User: The site on this HPr family phosphocarrier protein from Desulfosarcina poses a mixed chemical problem: exposed leucines and a methionine lie among backbone polar groups and charges of both signs. How does a nanobody cover such a surface?

Target: MSTRTITLQIVNALGLHARPAAQLAQLAGRAKGGVWIARGAEKINAGSLLDILTLGCMQGETITLSADDTADLDILEQMAGLVRSGFGEP

Starting nanobody: QVQLQESGGGLVQAGGSLRLSCAASGRGFVLYMMGWFRQAPGKEREFVATVVVASNDPVYADFVKGRFTLSRDNAKNMVYLQMNSLKPEDTAVYYCGALFRSPSGGPGDQFFYWGQGTQVTVSS

Predicted structure:
């Protein structure tokens, strides 16, 4: 069915380093279907901490979160909440 | 263009220690993040410890549980992993990984580069 997407900017100074990557991967790992993070043309599995780290997102960059299954929209919103809050970091 | 060179792997008995080293070089690029990853046979590569250069505050995978310490020599673009209280399940190829960026590039100019790996074998 329709895929929901949420486009966000990375706001924390250190970007998607290991701690934020782990938080996102933990949430995405609870999903029933695929949950993805895209930066430009590069799209990776959000359940993979390694893929998030190697994506290399830094402060100020735009990412797009998406879920294949509508059952995962709550997970997508929780991930968006983490990004919007800067993962609790300055 | 860029290079990561690991050293310090080897064979050690359970409970022992090893110290891994990684040197990063790359003319015209700025090192943003550096760290250690590992891959055991038949498993996916996994995060061990990393540090964003600007923060100098390492982050560790949960399984480390205080046994490993990541440190840096900023002047030499070196990162070290002191591994203590080693267990057989720590047996893996350990890779240095680093995220580089162009100092004058726009968003998306960064790239992640892997070293060749160094074998760590912990015998019971």
């Amino acid at each position: 069915m329709s895929t929901r997407t949420i486009t966000l900017q990375i706001v924390n100074a250190l970007g998607l380093h290991a701690r934020p990557a782990a938080q996102l991967a933990q949430l995405a790992g609870r999903a029933k279907g695929g949950v993805w993070i895209a930066r430009g043309a590069e799209k990776i599995n959000a359940g993979s901490l390694l893929d998030i780290l190697t994506l290399g997102c830094m402060q100020g960059e735009t990412i797009t979160l998406s879920a294949d299954d509508t059952a995962d929209l709550d997970i997508l919103e929780q991930m968006a909440g983490l990004v919007r809050s800067g993962f609790g970091e300055p | 263009q860029v290079q990561l060179q690991e050293s310090g792997g080897g064979l050690v008995q359970a409970g022992g220690s090893l110290r891994l080293s990684c040197a990063a070089s790359g003319r015209g690029f700025v090192l943003y993040m550096m760290g250690w990853f590992r891959q055991a046979p038949g498993k996916e590569r996994e995060f061990v410890a990393t540090v964003v250069v600007a923060s100098n505050d390492p982050v560790y995978a949960d399984f480390v549980k205080g046994r490993f310490t990541l440190s840096r020599d900023n002047a030499k673009n070196m990162v070290y992993l002191q591994m203590n209280s080693l267990k057989p399940e720590d047996t893996a190829v350990y890779y240095c990984g680093a995220l580089f960026r162009s100092p004058s590039g726009g968003p998306g100019d960064q790239f992640f580069y892997w070293g060749q790996g160094t074998q760590v074998t912990v015998s019971s």

Model: All structures and binding effects here are computed predictions, not experimental measurements. Numbering runs sequentially along each chain, not by an antibody scheme.

The nanobody's framework residues Phe37, Arg45, Phe47 and Trp114 cover a helical patch around target Leu50 and Leu53. Its CDR1 and CDR2 loops meet target Leu14, while CDR3 runs along target Thr54, Gly56, Met58 and Glu61. This design starts as the current lead, and each round's swaps are made in the lead and judged against it.

User: Weaker or stronger: the binder with Val52His and Gln110Arg?

Model: Much weaker, by prediction. In CDR2, Val52 rests against target Leu14 and His17, whereas histidine keeps only the leucine. In CDR3, Gln110 hydrogen-bonds to the target's Gly56 backbone and Glu61. Arginine keeps the backbone bond and forms a salt bridge with the glutamate, but comes close to target Arg39, so repulsion may offset the gain. Binder Gly108 also loses its backbone bond to target Glu61.

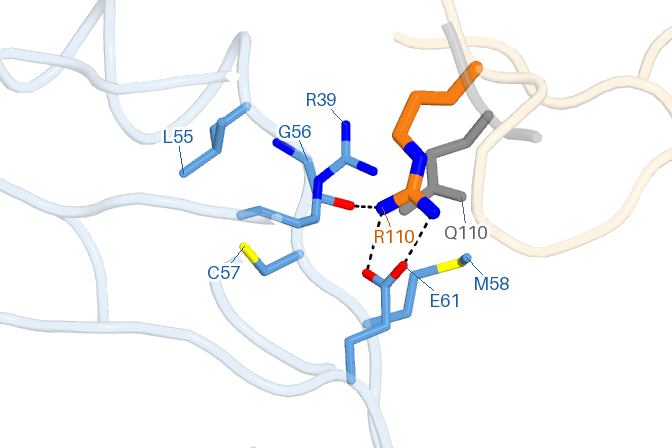
Gln110Arg, with the old side chain gray, the new one orange, and target residues including Arg39, Gly56 and Glu61 blue. Each close-up shows one of several predicted models, with close polar atoms joined by dashes; the text counts only contacts that most of the models share.

User: Is the variant with Tyr32Ala, Val52Ala and Gly108Leu an improvement or a regression?

Model: A large predicted regression, with no reliable bound arrangement. In the lead, Tyr32 of CDR1 bonds to the backbone of target Leu14 and lies against target Met58. The alanines plausibly remove too much surface around that leucine, while replacing Gly108 may restrict CDR3.

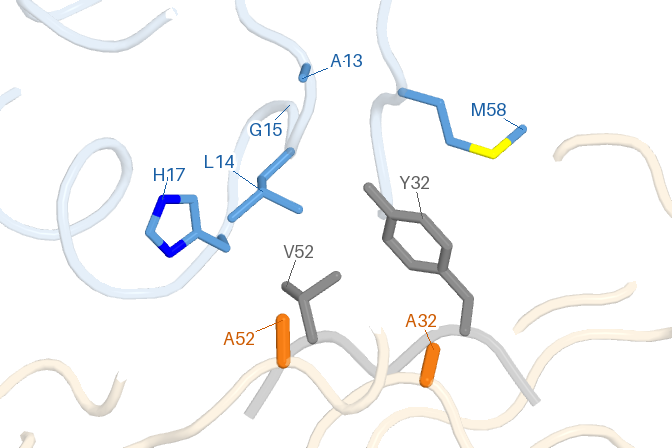
Tyr32Ala and Val52Ala beside target Leu14, His17 and Met58.

User: What would you expect from Thr50Asn with Gln110Ser?

Model: Expect much weaker binding. Position 50 in CDR2 only grazes the target with either side chain. Serine at 110 appears too short here for glutamine's hydrogen bonds to target Gly56 and Glu61, and binder Gly108 loses its bond to that glutamate too.

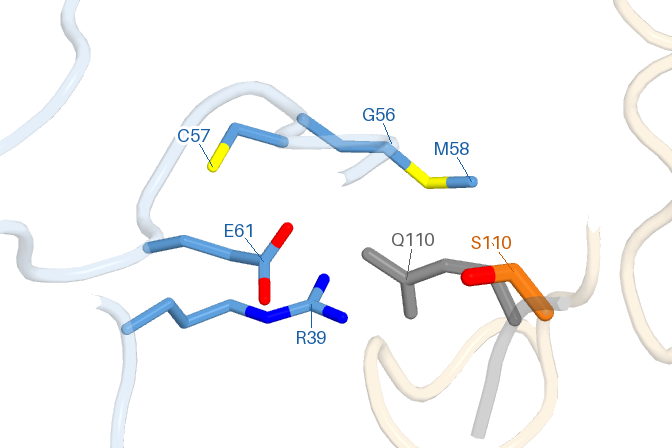
Gln110Ser near target Gly56, Met58 and Glu61.

User: What's the binding verdict on Val52Thr, Gly108Glu and Phe112Asn?

Model: Unfavorable: far weaker predicted binding, and no dependable pose to inspect. Val52 and CDR3's Phe112, which lies against target Thr54, both become polar. An acid also replaces the glycine that bonds to target Glu61. Lost nonpolar packing and charge repulsion are both possible causes.

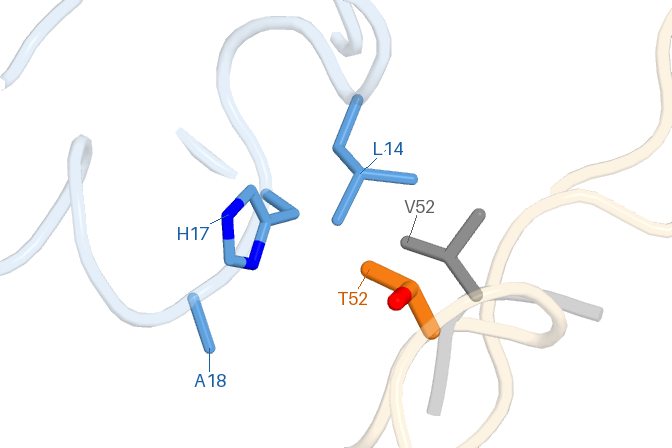
Val52Thr beside target Leu14, His17 and Ala18.

User: Weaker or stronger with Tyr32Trp, Arg101Met and Pro107His?

Model: Stronger in the prediction, so this becomes the current lead. Trp32 gives up tyrosine's backbone hydrogen bond but lays its larger ring against both target Leu14 and Met58. In CDR3, Met101 meets that same methionine as arginine does, without the charge. Where Pro107 touches only target Glu61, His107 also reaches target Gly60 and bonds to the backbone of target Gln59.

Binder Phe47 loses contact with target Leu53. Better nonpolar coverage and a longer CDR3 footprint may outweigh that, though no single swap can take the credit.

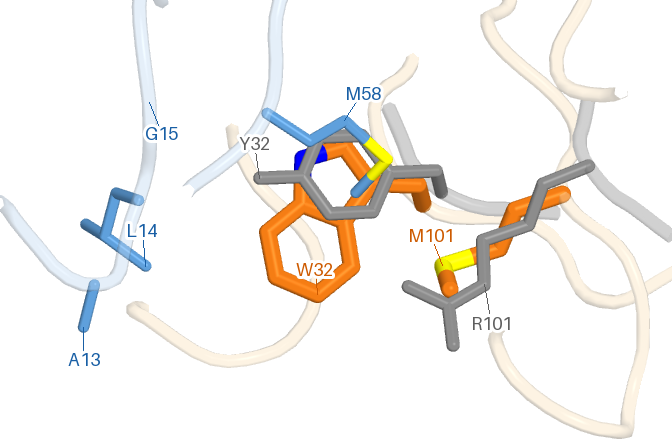
Tyr32Trp and Arg101Met around target Leu14 and Met58.

User: Are Met33Lys and Gly108Lys an improvement or a regression over this lead?

Model: A steep computed regression, leaving the binder's placement uncertain. Met33 in CDR1 sits against target His17 and Leu53, where a lysine would probably pay to shed its water. Gly108 now only brushes target Arg39 and Glu61, so a positive charge there could meet repulsion as well as attraction.

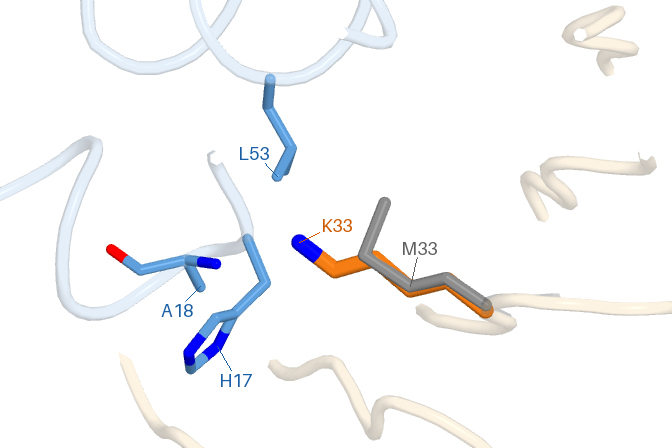
Met33Lys, overlaid on the earlier design's pose, near target His17, Ala18 and Leu53.

User: What should I expect from His107Pro with Gln110Arg?

Model: Much weaker binding, most likely. Restoring proline removes histidine's contacts with target Gln59, Gly60 and Glu61. Arg110 again pairs with the glutamate while pressing against target Arg39, and binder Trp32 slips off target Leu14. The salt bridge seems insufficient to cover these costs.

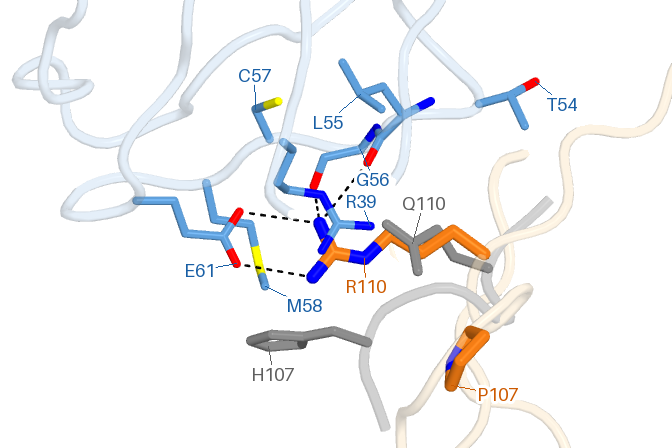
Gln110Arg and His107Pro, with the old binder overlaid on the new pose, near target Arg39, Gly56 and Glu61.

User: What's the verdict on Asp57Gly, Gly108Ser and Phe112Glu?

Model: Unfavorable: modelled binding is far weaker, with no trustworthy pose. Asp57 in CDR2 has no consistent target partner in the lead, and Gly108 is marginal. Trading the ring on target Thr54 for a carboxylate is a plausible cause, though adding or removing a glycine can also reshape a loop.

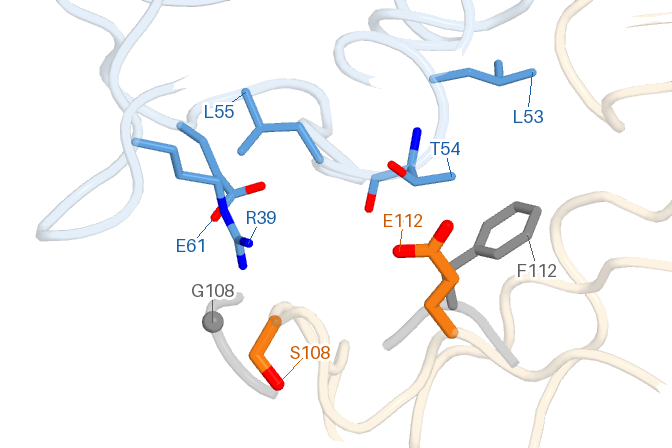
Phe112Glu and Gly108Ser, overlaid on the earlier design's pose, near target Arg39, Thr54 and Glu61.

User: Weaker or stronger: the binder with Leu99Phe and Gln110Met?

Model: Predicted to be much weaker. Leu99 in CDR3 covers target Gly56, and phenylalanine extends that contact to target Thr54. Met110 still touches target Met58 but lacks the amide that bonds to target Gly56 and Glu61. The binder shifts, and its Trp32 leaves target Leu14. Extra nonpolar bulk apparently cannot replace those hydrogen bonds.

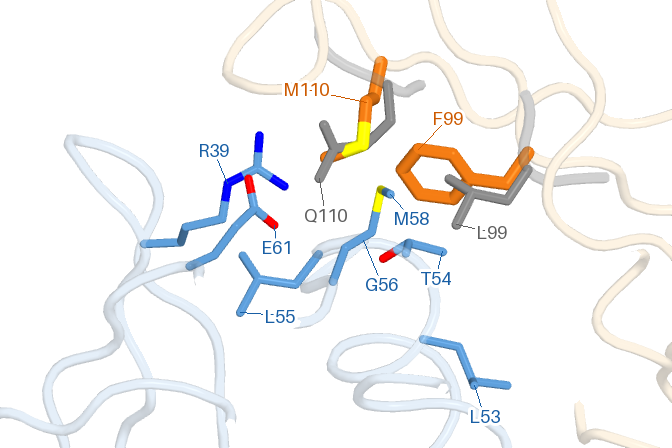
Gln110Met and Leu99Phe beside target Thr54, Gly56, Met58 and Glu61.

User: Improvement or regression with Trp32Tyr, Gly108Lys and Gln110Lys?

Model: A large regression in predicted binding. Tyr32 exchanges packing on target Leu14 for its original backbone bond, and Lys108 finds no lasting partner. Lys110 resembles arginine, keeping the bond to target Gly56 and pairing with target Glu61, but approaching target Arg39, which may repel it. Binder Met33 and Val59 also lose target His17 and Arg19, respectively.

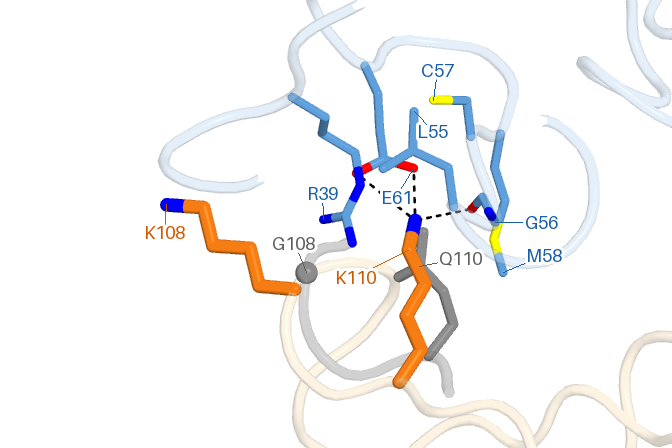
Gln110Lys and Gly108Lys near target Arg39, Gly56 and Glu61.

User: What would you expect if Met101Ile and Asp109Ser were applied?

Model: Expect stronger binding, probably, and both swaps carry forward into the current lead. Isoleucine lies against target Met58 just as methionine does, and position 109 in CDR3 has no persistent target contact either way, so these contacts don't explain the gain. A less flexible side chain at 101 or the removal of a negative charge from the loop might help.

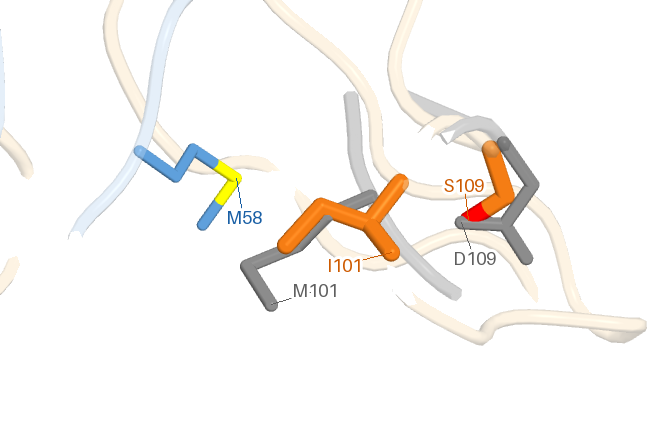
Met101Ile and Asp109Ser with target Met58.

User: What's the binding verdict on Ser55Gln, Leu99His and Phe112Ser?

Model: Unfavorable: computed binding falls sharply, and no convincing complex emerges. Leu99 and Phe112 supply nonpolar cover for target Gly56 and Thr54, which histidine and serine probably cannot match. Glutamine may also fit poorly where CDR2's small Ser55 meets target Leu14.

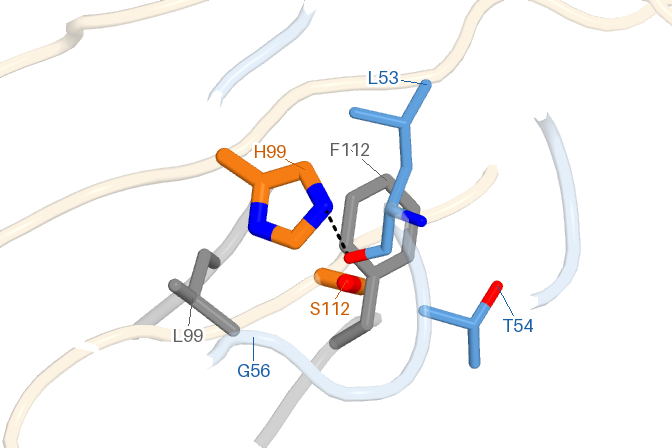
Leu99His and Phe112Ser beside target Leu53, Thr54 and Gly56.

User: Weaker or stronger with Val52Leu, His107Ala and Gln110Ser?

Model: Much weaker, as modelled. Leu52 retains valine's partners, although binder Met33 loses target His17. Ala107 hardly reaches target Glu61 and gives up target Gly60. Ser110 manages the bond to the target's Gly56 backbone in this round, but misses target Met58 and Glu61. The shorter side chains seem to loosen CDR3's hold around the glutamate.

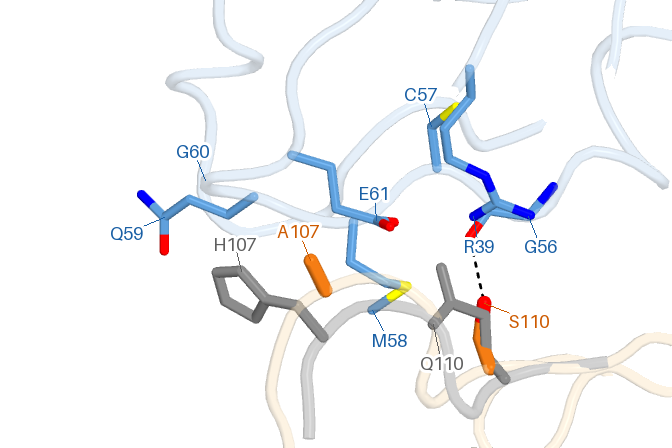
Gln110Ser and His107Ala near target Gly56, Met58, Gly60 and Glu61.

User: Is Leu99Glu with Gln110Leu an improvement or a regression?

Model: A severe predicted regression, without a credible bound pose. The pair inverts the chemistry facing target Gly56: a nonpolar contact becomes charged, and a hydrogen-bonding amide becomes a hydrocarbon. Either mismatch could be responsible.

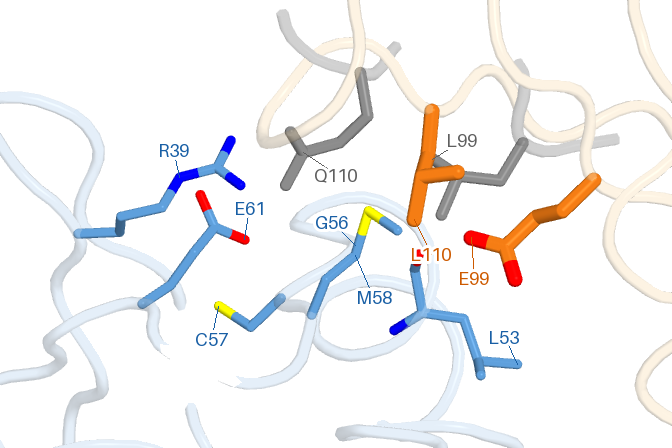
Gln110Leu and Leu99Glu around target Gly56, Met58 and Glu61.

User: What would you expect from Asp57Glu, Val59Asp and Leu99Lys?

Model: Expect far weaker binding, despite new polar contacts. Val59 in CDR2 rests on target Ala18 and Arg19, while aspartate forms a salt bridge with that arginine and a hydrogen bond to target His17. Lys99 bonds to the target's Gly56 backbone instead of packing there, and Glu57 has no regular partner. Meanwhile, binder Trp32 and Met33 lose target Leu14 and Leu53, respectively. The new bonds may not repay the lost packing and the cost of stripping water from charges.

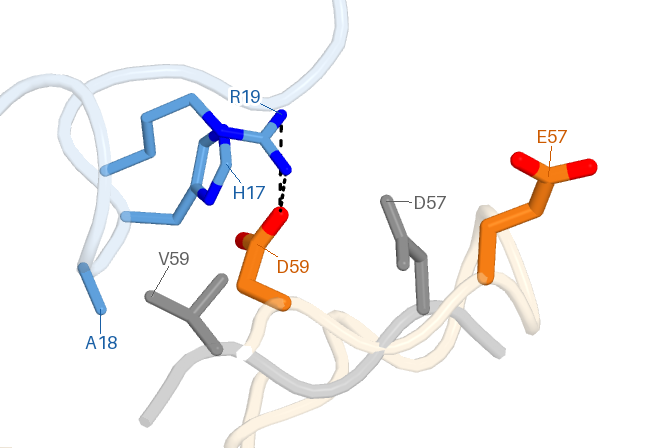
Val59Asp and Asp57Glu near target His17, Ala18 and Arg19.

User: What's the verdict on Trp32Tyr, Asp57Lys and Gln110Arg?

Model: Unfavorable, with much weaker binding predicted. Tyr32 keeps target Met58 but loses target Leu14. Asp57 skims target Arg19, whereas lysine makes no stable contact. Arg110 again gains its salt bridge to target Glu61 beside the like charge of target Arg39. Binder Met33 and Val59 also lose target Leu53 and Ala18, respectively, suggesting that the disturbance spreads.

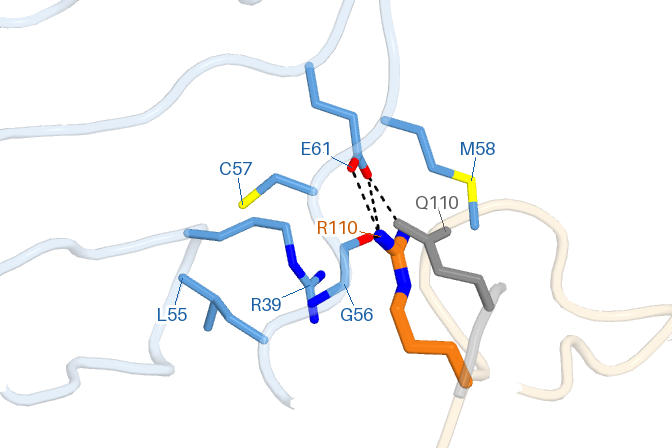
Gln110Arg among target Arg39, Gly56, Met58 and Glu61.

User: Weaker or stronger: the binder with Val52Glu, Ser55Asn and Asp57Glu?

Model: Far weaker by prediction, and the binding geometry is unresolved. All three swaps lie in CDR2, where Val52 and Ser55 meet target Leu14. Placing a carboxylate against that leucine is a likely difficulty, although this round doesn't isolate it.

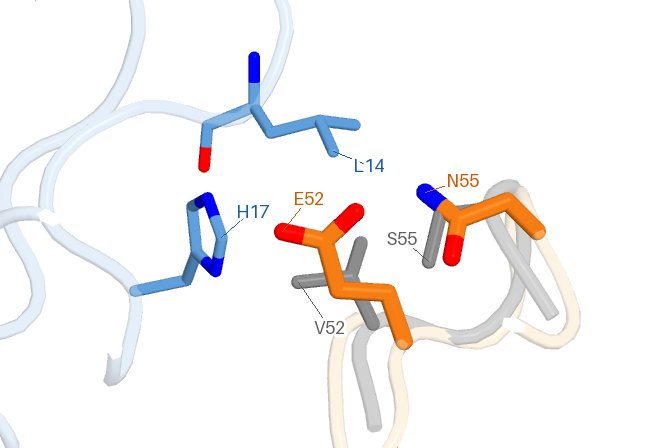
Val52Glu and Ser55Asn, overlaid on the earlier design's pose, beside target Leu14 and His17.

User: Where does that leave the design?

Model: The best overall carries Tyr32Trp, Arg101Ile, Pro107His and Asp109Ser. It is predicted to bind better than the start, with a confidently modelled interface.

Its sequence: QVQLQESGGGLVQAGGSLRLSCAASGRGFVLWMMGWFRQAPGKEREFVATVVVASNDPVYADFVKGRFTLSRDNAKNMVYLQMNSLKPEDTAVYYCGALFISPSGGHGSQFFYWGQGTQVTVSS

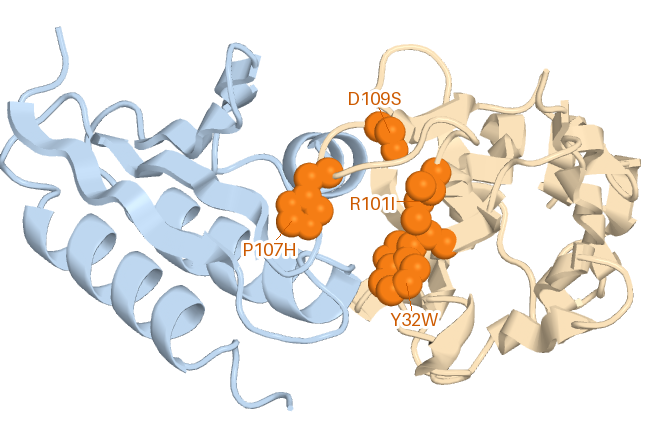
The whole final complex, with the target pale blue, the binder pale orange, and side chains that differ from the start as orange spheres.

User: So what does this target want from a binder?

Model: The predictions favor broad nonpolar cover with a few well-placed hydrogen bonds. Binder Trp32, Val52 and Ile101 cover target Leu14 and Met58. Binder Met33 and Val59 cover target His17, Ala18 and Arg19, while binder Leu99 and Phe112 lie over target Gly56 and Thr54. The framework aromatics around target Leu50 and Leu53 remain in the interface, but no swap tests them.

Near target Glu61, the predictions favor histidine at binder position 107, glycine at 108 and glutamine at 110, whose neutral amide links target Gly56 and Glu61 without bringing a positive charge to target Arg39.

Because the swaps always come in groups, each preference is an inference. Still, the predictions consistently favor keeping Val52, Leu99, Gln110 and Phe112 in the binder. They argue against shortening position 110 or making it nonpolar or positive, against putting charges into nonpolar contacts, and against accepting a new salt bridge at the expense of existing packing.